User: The target is the phage gp6-like head-tail connector protein from Erysipelotrichales.

Target sequence: MDNMAKLTILKNNLQMLNNTNDEYLDSLLEQAESLMKREGIQNDETMDYHMAQIDYAAFLFRKRANLEAPFPDHLRWELNNLLFSQKAR

Starting nanobody, numbered sequentially along the chain: EVQLVESGGRLVRTGGSLRLSCAASGRISSDFLFGWFRQAPGKEREVVAAIDLGDYYTWHADFVKGRFTISRDNAKNTVYLQMNSLKPEDTAVYYCAAIKGIGFGSQTEYWGQGTQVTVSS

Here is the predicted structure of the unmutated complex.
């Protein structure tokens, strides 16, 4: 897990050209991990997990700019796939 | 309380087809993911396929794509796994599960007892 790599992908997702929001975006990545853990999704260090975390953080960023932003279908599917796949006996 | 009962597991030859069924004894709401796991002798349990009961979005594991298809019968509260082009490595106990999806923080899950699938050479 490389936080600089996650931040870079997140900034590209949001089309950010500078570093002005870097500290805030780091906090959104941390918030996304915490929210995923509350839903029962463990950080298994997989690429699927990290990509879902980044997409969740991007949603959190966009939602602050538009409070009516809907939860994206593709994010819900990513999170549900992680949740189901991590269930083991 | 919900009970899940799998059926349809049996012995088939390589290249054969089989349909597994998973019937729920109680109402499972649209908030649930419903699907299949399998466990071969000496191996860890692995996900096979799942369906989101809310919007019918489906997932299939890469090792079964093109061969297995999950589906749901809305009228019968039943989920199916159609298994085609079976191989000996598909031999396993197949379990169905209903697991509440992301949302309100509930982690409700129900599991069946399993049905044996055996694929002979």
């Amino acid at each position: 897990m490389d936080n600089m790599a996650k931040l870079t992908i997140l900034k590209n997702n949001l089309q950010m050209l500078n570093n002005t929001n870097d500290e805030y975006l780091d906090s959104l990545l941390e918030q996304a991990e915490s929210l995923m853990k509350r839903e029962g999704i463990q950080n298994d260090e997989t690429m699927d997990y990290h990509m879902a975390q980044i997409d969740y953080a991007a949603f959190l960023f966009r939602k602050r700019a538009n409070l009516e932003a809907p939860f994206p279908d593709h994010l819900r599917w990513e999170l549900n796939n992680l949740l189901f796949s991590q269930k083991a006996r | 309380e919900v009970q899940l009962v799998e059926s349809g597991g049996r012995l088939v030859r390589t290249g054969g087809s089989l349909r597994l069924s998973c019937a729920a004894s109680g109402r499972i709401s649209s908030d649930f993911l419903f699907g299949w796991f399998r466990q071969a002798p000496g191996k860890e349990r692995e996900v096979v396929a799942a369906i989101d009961l809310g919007d019918y979005y489906t997932w299939h594991a890469d090792f079964v794509k093109g061969r297995f298809t999950i589906s749901r019968d809305n009228a019968k509260n039943t989920v199916y796994l159609q298994m085609n082009s079976l191989k000996p490595e598909d031999t396993a106990v197949y379990y169905c599960a209903a697991i509440k999806g992301i949302g309100f923080g509930s982690q409700t899950e129900y599991w069946g007892q399993g049905t044996q699938v055996t694929v002979s050479s």

Advisor: All the structures and binding effects here are computed predictions, not measurements.

User: With the starting nanobody as the template, is D55I affinity-enhancing, affinity-reducing or affinity-neutral?

Advisor: Affinity-reducing, by prediction. Asp55 in CDR2 forms a salt bridge with target Arg76 and a hydrogen bond to target Trp77. Isoleucine can make neither, which may be why the mutant has no reliable bound position.

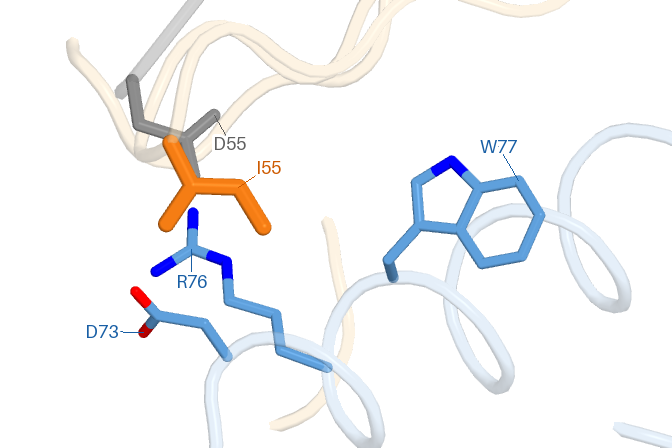
D55I near target Asp73, Arg76 and Trp77, with the old side chain gray, the new one orange and target residues blue. Only one of the repeated predictions is pictured each time, with dashes for its possible hydrogen bonds; the discussion ignores those that don't recur across predictions.

User: Is Y57L with I102V harmful or helpful to the complex?

Advisor: The pair is predicted to be harmful. Tyr57 in CDR2 rests against target Trp77, while Ile102 in CDR3 nestles among target Glu39, Phe71, Arg76 and Leu79. Both swaps shrink a packing side chain, but the mutant's placement is uncertain and neither can be blamed alone.

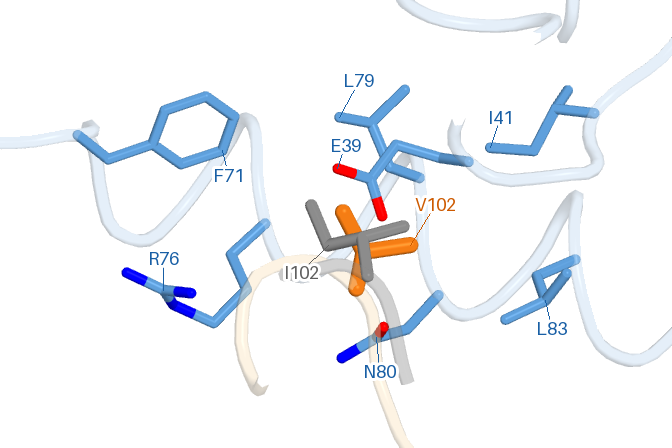
I102V among target residues including Glu39, Phe71, Arg76 and Leu79.

User: Does Y57R undermine what the template already does well?

Advisor: Yes, it undermines predicted binding. Arginine replaces the aromatic ring lying against target Trp77, and no dependable pose emerges. A flexible, charged chain is probably a poorer partner for this tryptophan.

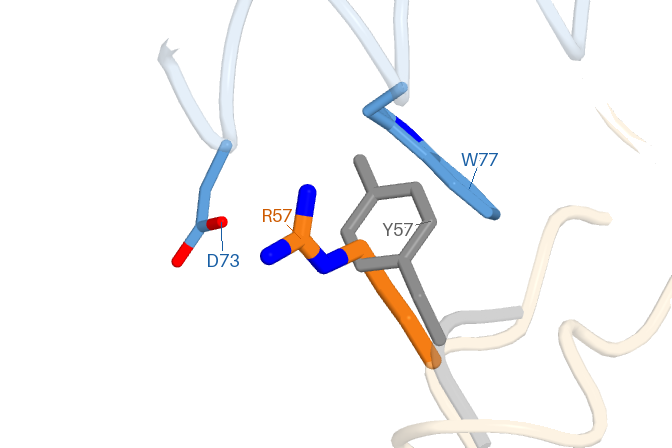
Y57R beside target Asp73 and Trp77.

User: If we swap in G103Q and E109F, does the binder hold on any differently?

Advisor: Yes, it is expected to lose much of its hold. In the template's CDR3, the Gly103 backbone hydrogen-bonds to target Glu39, and Glu109 forms a salt bridge with target Lys87. Phenylalanine cannot pair charges, and glutamine may strain the loop, but their effects are not separated and the mutant cannot be placed reliably.

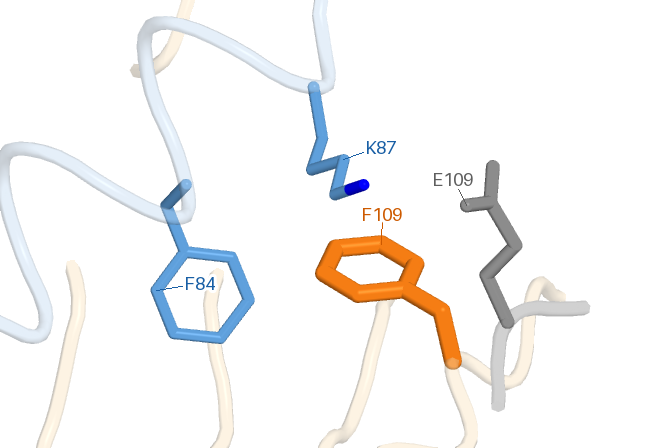
E109F beside target Phe84 and Lys87.

User: How would you categorise Q107L?

Advisor: Strongly affinity-reducing, as modelled. Gln107 in CDR3 hydrogen-bonds to the backbone of target Glu39. Leucine's side chain cannot, and the binding mode becomes uncertain, suggesting that the amide helps position this template's loop.

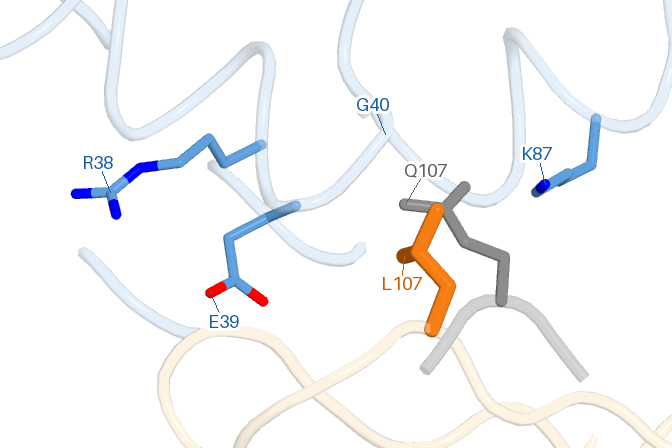
Q107L near target Arg38, Glu39, Gly40 and Lys87.

User: Is Y57L alone harmful or helpful?

Advisor: Very harmful in the prediction, with no trustworthy pose. Leucine, like arginine, fails to replace the binder's tyrosine against target Trp77, so a flat ring seems to matter more than hydrophobicity alone. The contacts don't explain why the loss is milder when I102V comes along.

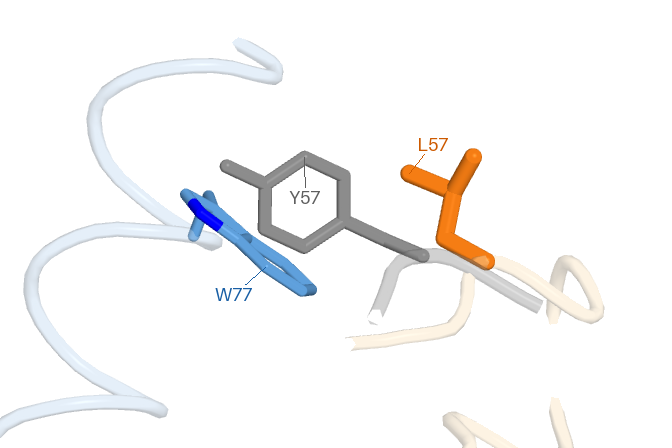
Y57L beside target Trp77.

User: Do G35M and A50G together undermine the template?

Advisor: Yes, predicted binding falls sharply. Gly35 in CDR1 only grazes target Phe84, while Ala50 in CDR2 presses against it. Methionine may crowd that ring and glycine removes a supporting methyl group, though the complex is too uncertain to show either effect.

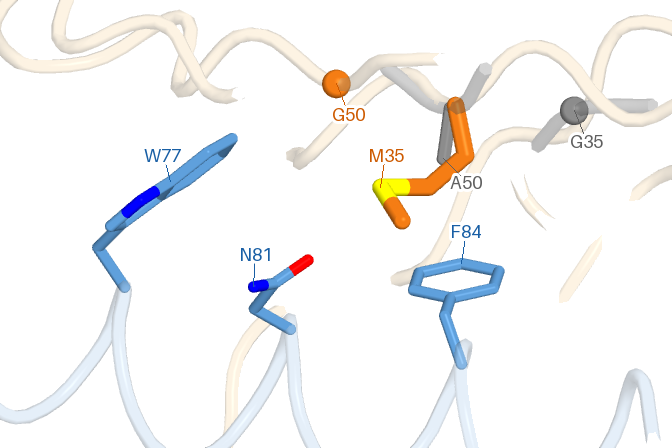
G35M and A50G near target Trp77, Asn81 and Phe84.

User: With L33H and I102Q, does the binder hold on differently?

Advisor: Yes, its modelled hold is far weaker, and no clear binding mode remains. Leu33 in CDR1 lies against target Asn80 and Phe84, and binder Ile102 reaches target Phe71 and Leu79. Putting polar groups into these largely nonpolar contacts is probably costly, though each swap's share is unknown.

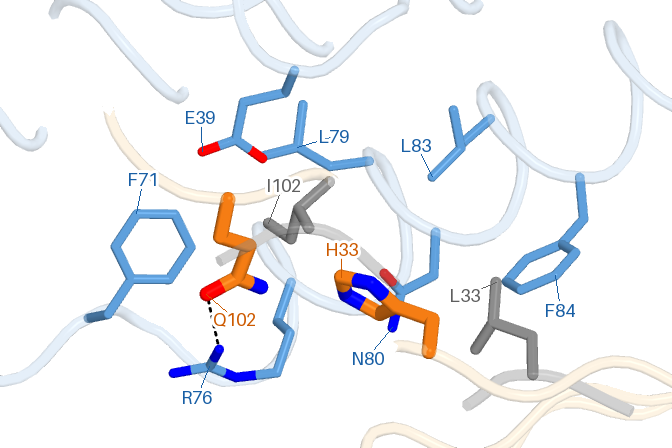
I102Q and L33H near target residues including Phe71, Leu79, Asn80 and Phe84.

User: Which category fits F104Y with S106G?

Advisor: Affinity-enhancing, by prediction, so this mutant becomes the template. In CDR3, residue 104 just brushes target Glu39 with either ring. Ser106 has no lasting contact, whereas Gly106 hydrogen-bonds through its backbone to target Lys87. Binder Gly105 also gains a backbone hydrogen bond to target Glu39, and binder Ile102 adds packing against target Asn80. Glycine may let the loop settle closer, but neither swap is tested alone.

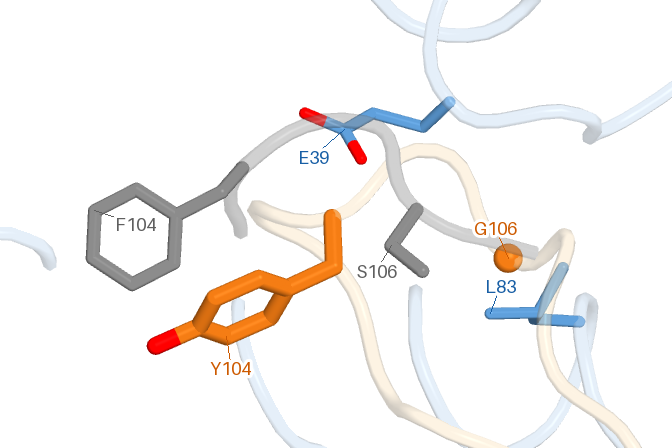
S106G and F104Y near target Glu39 and Leu83, with the old binder laid onto the new pose.

User: Does I99V harm or help the complex?

Advisor: It is predicted to help, and it joins the template. Val99 in CDR3 keeps isoleucine's contacts with target Phe84 and Lys87 and adds target Leu83. Binder Ala97 now meets Phe84, and the binder's Tyr104 backbone bonds to target Glu39. Losing one carbon apparently lets the surfaces fit more closely.

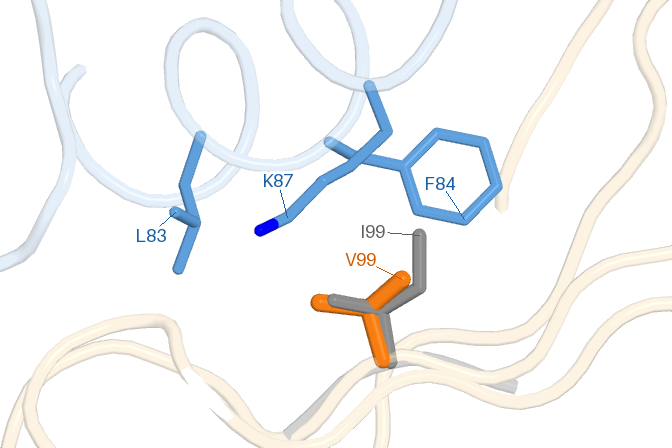
I99V beside target Leu83, Phe84 and Lys87.

User: Does F34M with T58S undermine the template?

Advisor: No, it builds on the predicted binding, and both swaps are carried forward. Residue 34 in CDR1 only skims target Phe84 before and after, and residue 58 in CDR2 has no stable target contact in either form. The contacts leave this gain unexplained.

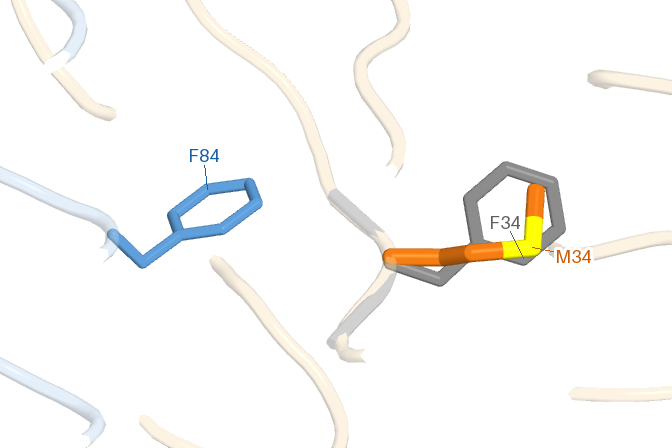
F34M near target Phe84.

User: If we swap in I102K, does the hold change?

Advisor: Yes, the computed hold is much weaker. Binder Ile102 touches target Glu39, Phe71, Arg76, Leu79 and Asn80, with a backbone hydrogen bond to Asn80. Lysine merely grazes Glu39. Binder Asp55 also loses target Arg76 and Trp77, and new contacts elsewhere do not compensate. This partly hydrophobic pocket probably resists a buried charge, consistent with the earlier mutant carrying polar glutamine here.

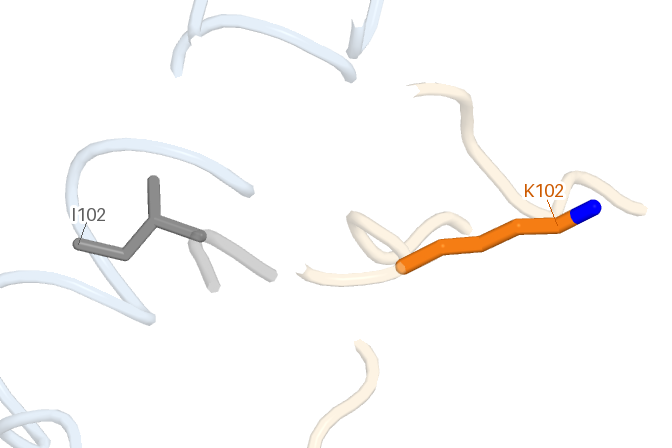
I102K, with the old binder laid onto the new pose and no target residue close enough to draw.

User: Is G103D affinity-enhancing, affinity-reducing or neutral?

Advisor: Affinity-reducing, as computed. Binder residues 103 and 104 both lose their backbone hydrogen bonds to target Glu39, although binder Trp59 gains a bond to target Asn81. Aspartate may repel the glutamate or restrict a turn that glycine allows.

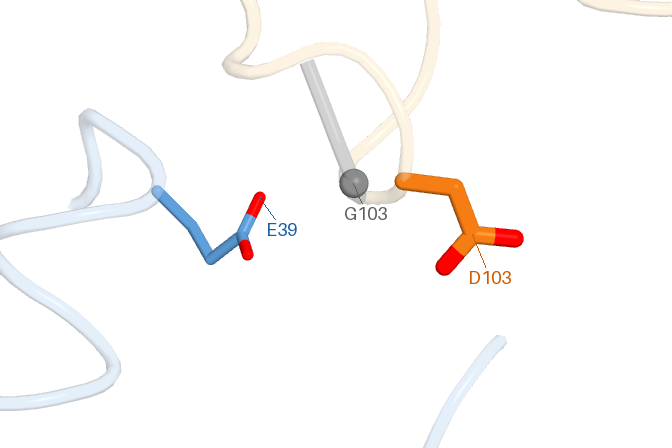
G103D beside target Glu39.

User: Are A50I and Y57T together harmful or helpful?

Advisor: Very harmful, the prediction says, with no settled placement. Isoleucine adds bulk where binder Ala50 meets target Phe84, and threonine removes the binder's ring from target Trp77. The latter fits the other losses at position 57, so the cost of A50I itself stays unknown.

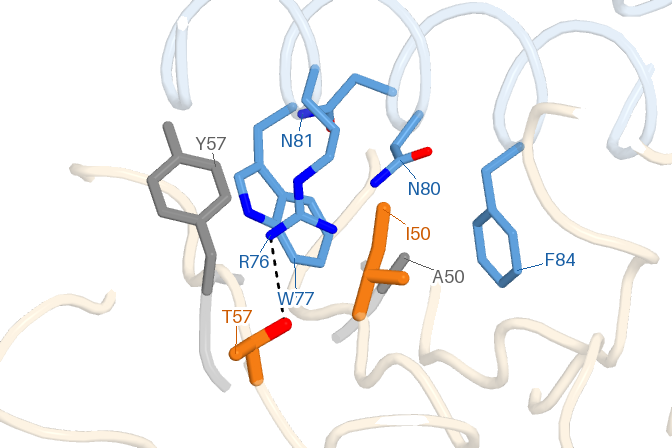
A50I and Y57T near target residues including Trp77, Asn81 and Phe84.

User: Does A97W with Y104N undermine the template's strengths?

Advisor: Yes, modelled binding weakens. In CDR3, Ala97 touches target Phe84, but Trp97 lies against target Lys87 instead. The pose shifts, and binder Leu33 and Phe37 also lose Phe84, despite new contacts elsewhere. Binder Asn104 keeps the backbone bond to target Glu39. Crowding by tryptophan is plausible, though not isolated.

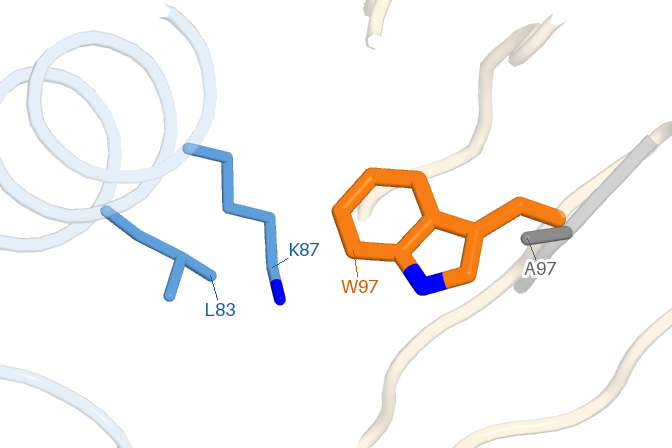
A97W near target Leu83 and Lys87, with the old binder laid onto the new pose.

User: Does the binder hold on any differently with V99I?

Advisor: Yes, it is predicted to lose hold. Restoring isoleucine keeps target Phe84 and Lys87 but gives up Leu83. Binder Ala97 loses Phe84, and binder Tyr104 and Gly106 lose backbone bonds to target Glu39. This mirrors I99V and supports the idea that the smaller residue lets CDR3 sit closer.

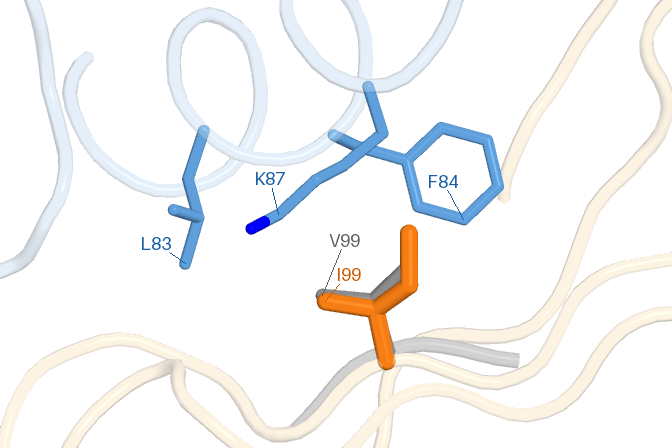
V99I beside target Leu83, Phe84 and Lys87.

User: How would you categorise L33H with G106K?

Advisor: Strongly affinity-reducing in the prediction. Binder His33 still touches target Asn80 and Phe84 and adds a hydrogen bond to Asn80, but binder Lys106 loses glycine's backbone bonds to target Glu39 and Lys87. Binder Trp59 loses packing against target Trp77 and Asn80, and binder Tyr104 its bond to Glu39, while binder Asp52 gains a salt bridge with target Arg76. Disruption of CDR3 looks likely, but both mutants containing L33H fare badly, so histidine may contribute.

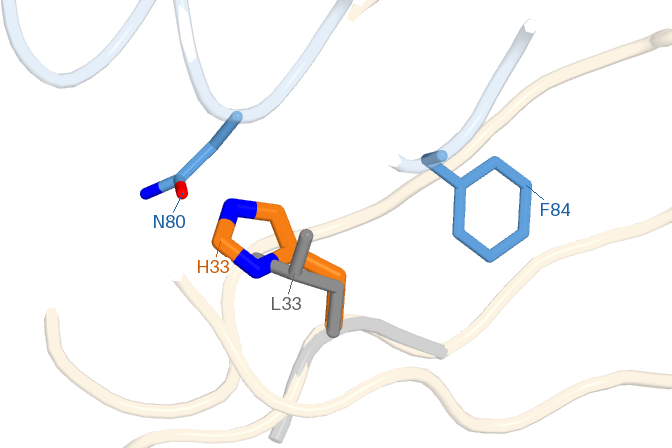
L33H beside target Asn80 and Phe84.

User: Which design is best overall?

Advisor: The template carrying F34M, T58S, I99V, F104Y and S106G. Its predicted binding is far better than the start's, and its interface is modelled with confidence.

Final sequence: EVQLVESGGRLVRTGGSLRLSCAASGRISSDFLMGWFRQAPGKEREVVAAIDLGDYYSWHADFVKGRFTISRDNAKNTVYLQMNSLKPEDTAVYYCAAVKGIGYGGQTEYWGQGTQVTVSS

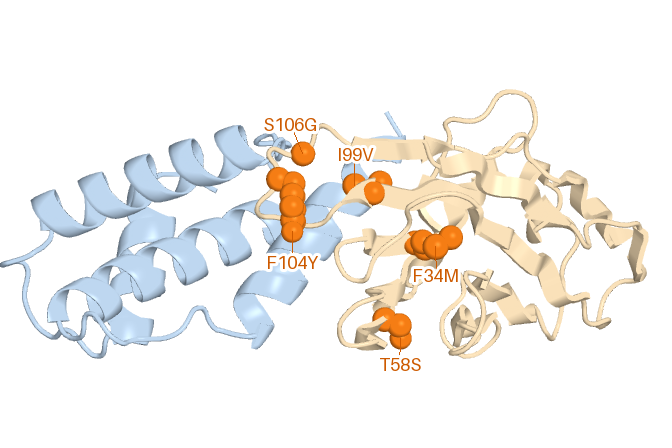
The whole final complex, with the target pale blue, the binder pale orange and side chains that differ from the start as orange spheres.

User: What does this target want from a binder?

Advisor: The predictions favor a snug nonpolar cradle for target Phe84, formed by binder Leu33, Ala50, Ala97 and Val99 with framework Phe37 and Val47. Size matters there: valine beats isoleucine at 99, and mutants that include added bulk at 35, 50 or 97 all fall behind.

Around target Arg76 and Trp77, they favor the binder's acidic Asp55 and aromatic Tyr57, with Trp59 alongside. Binder Ile102 supplies a hydrophobic side chain for the pocket by target Phe71 and Leu79, while binder Glu109 and Trp111 meet target Lys87 with charge and packing.

Target Glu39 is held by the CDR3 backbone from 103 to 106, where the best design has glycine at 103, 105 and 106. Nearby, glutamine is preferred to leucine at binder position 107, at least in the starting design.

The predictions argue against removing the binder's ring at 57 or acid at 55, putting polar or charged residues at 102, and adding side chains at 103 or 106.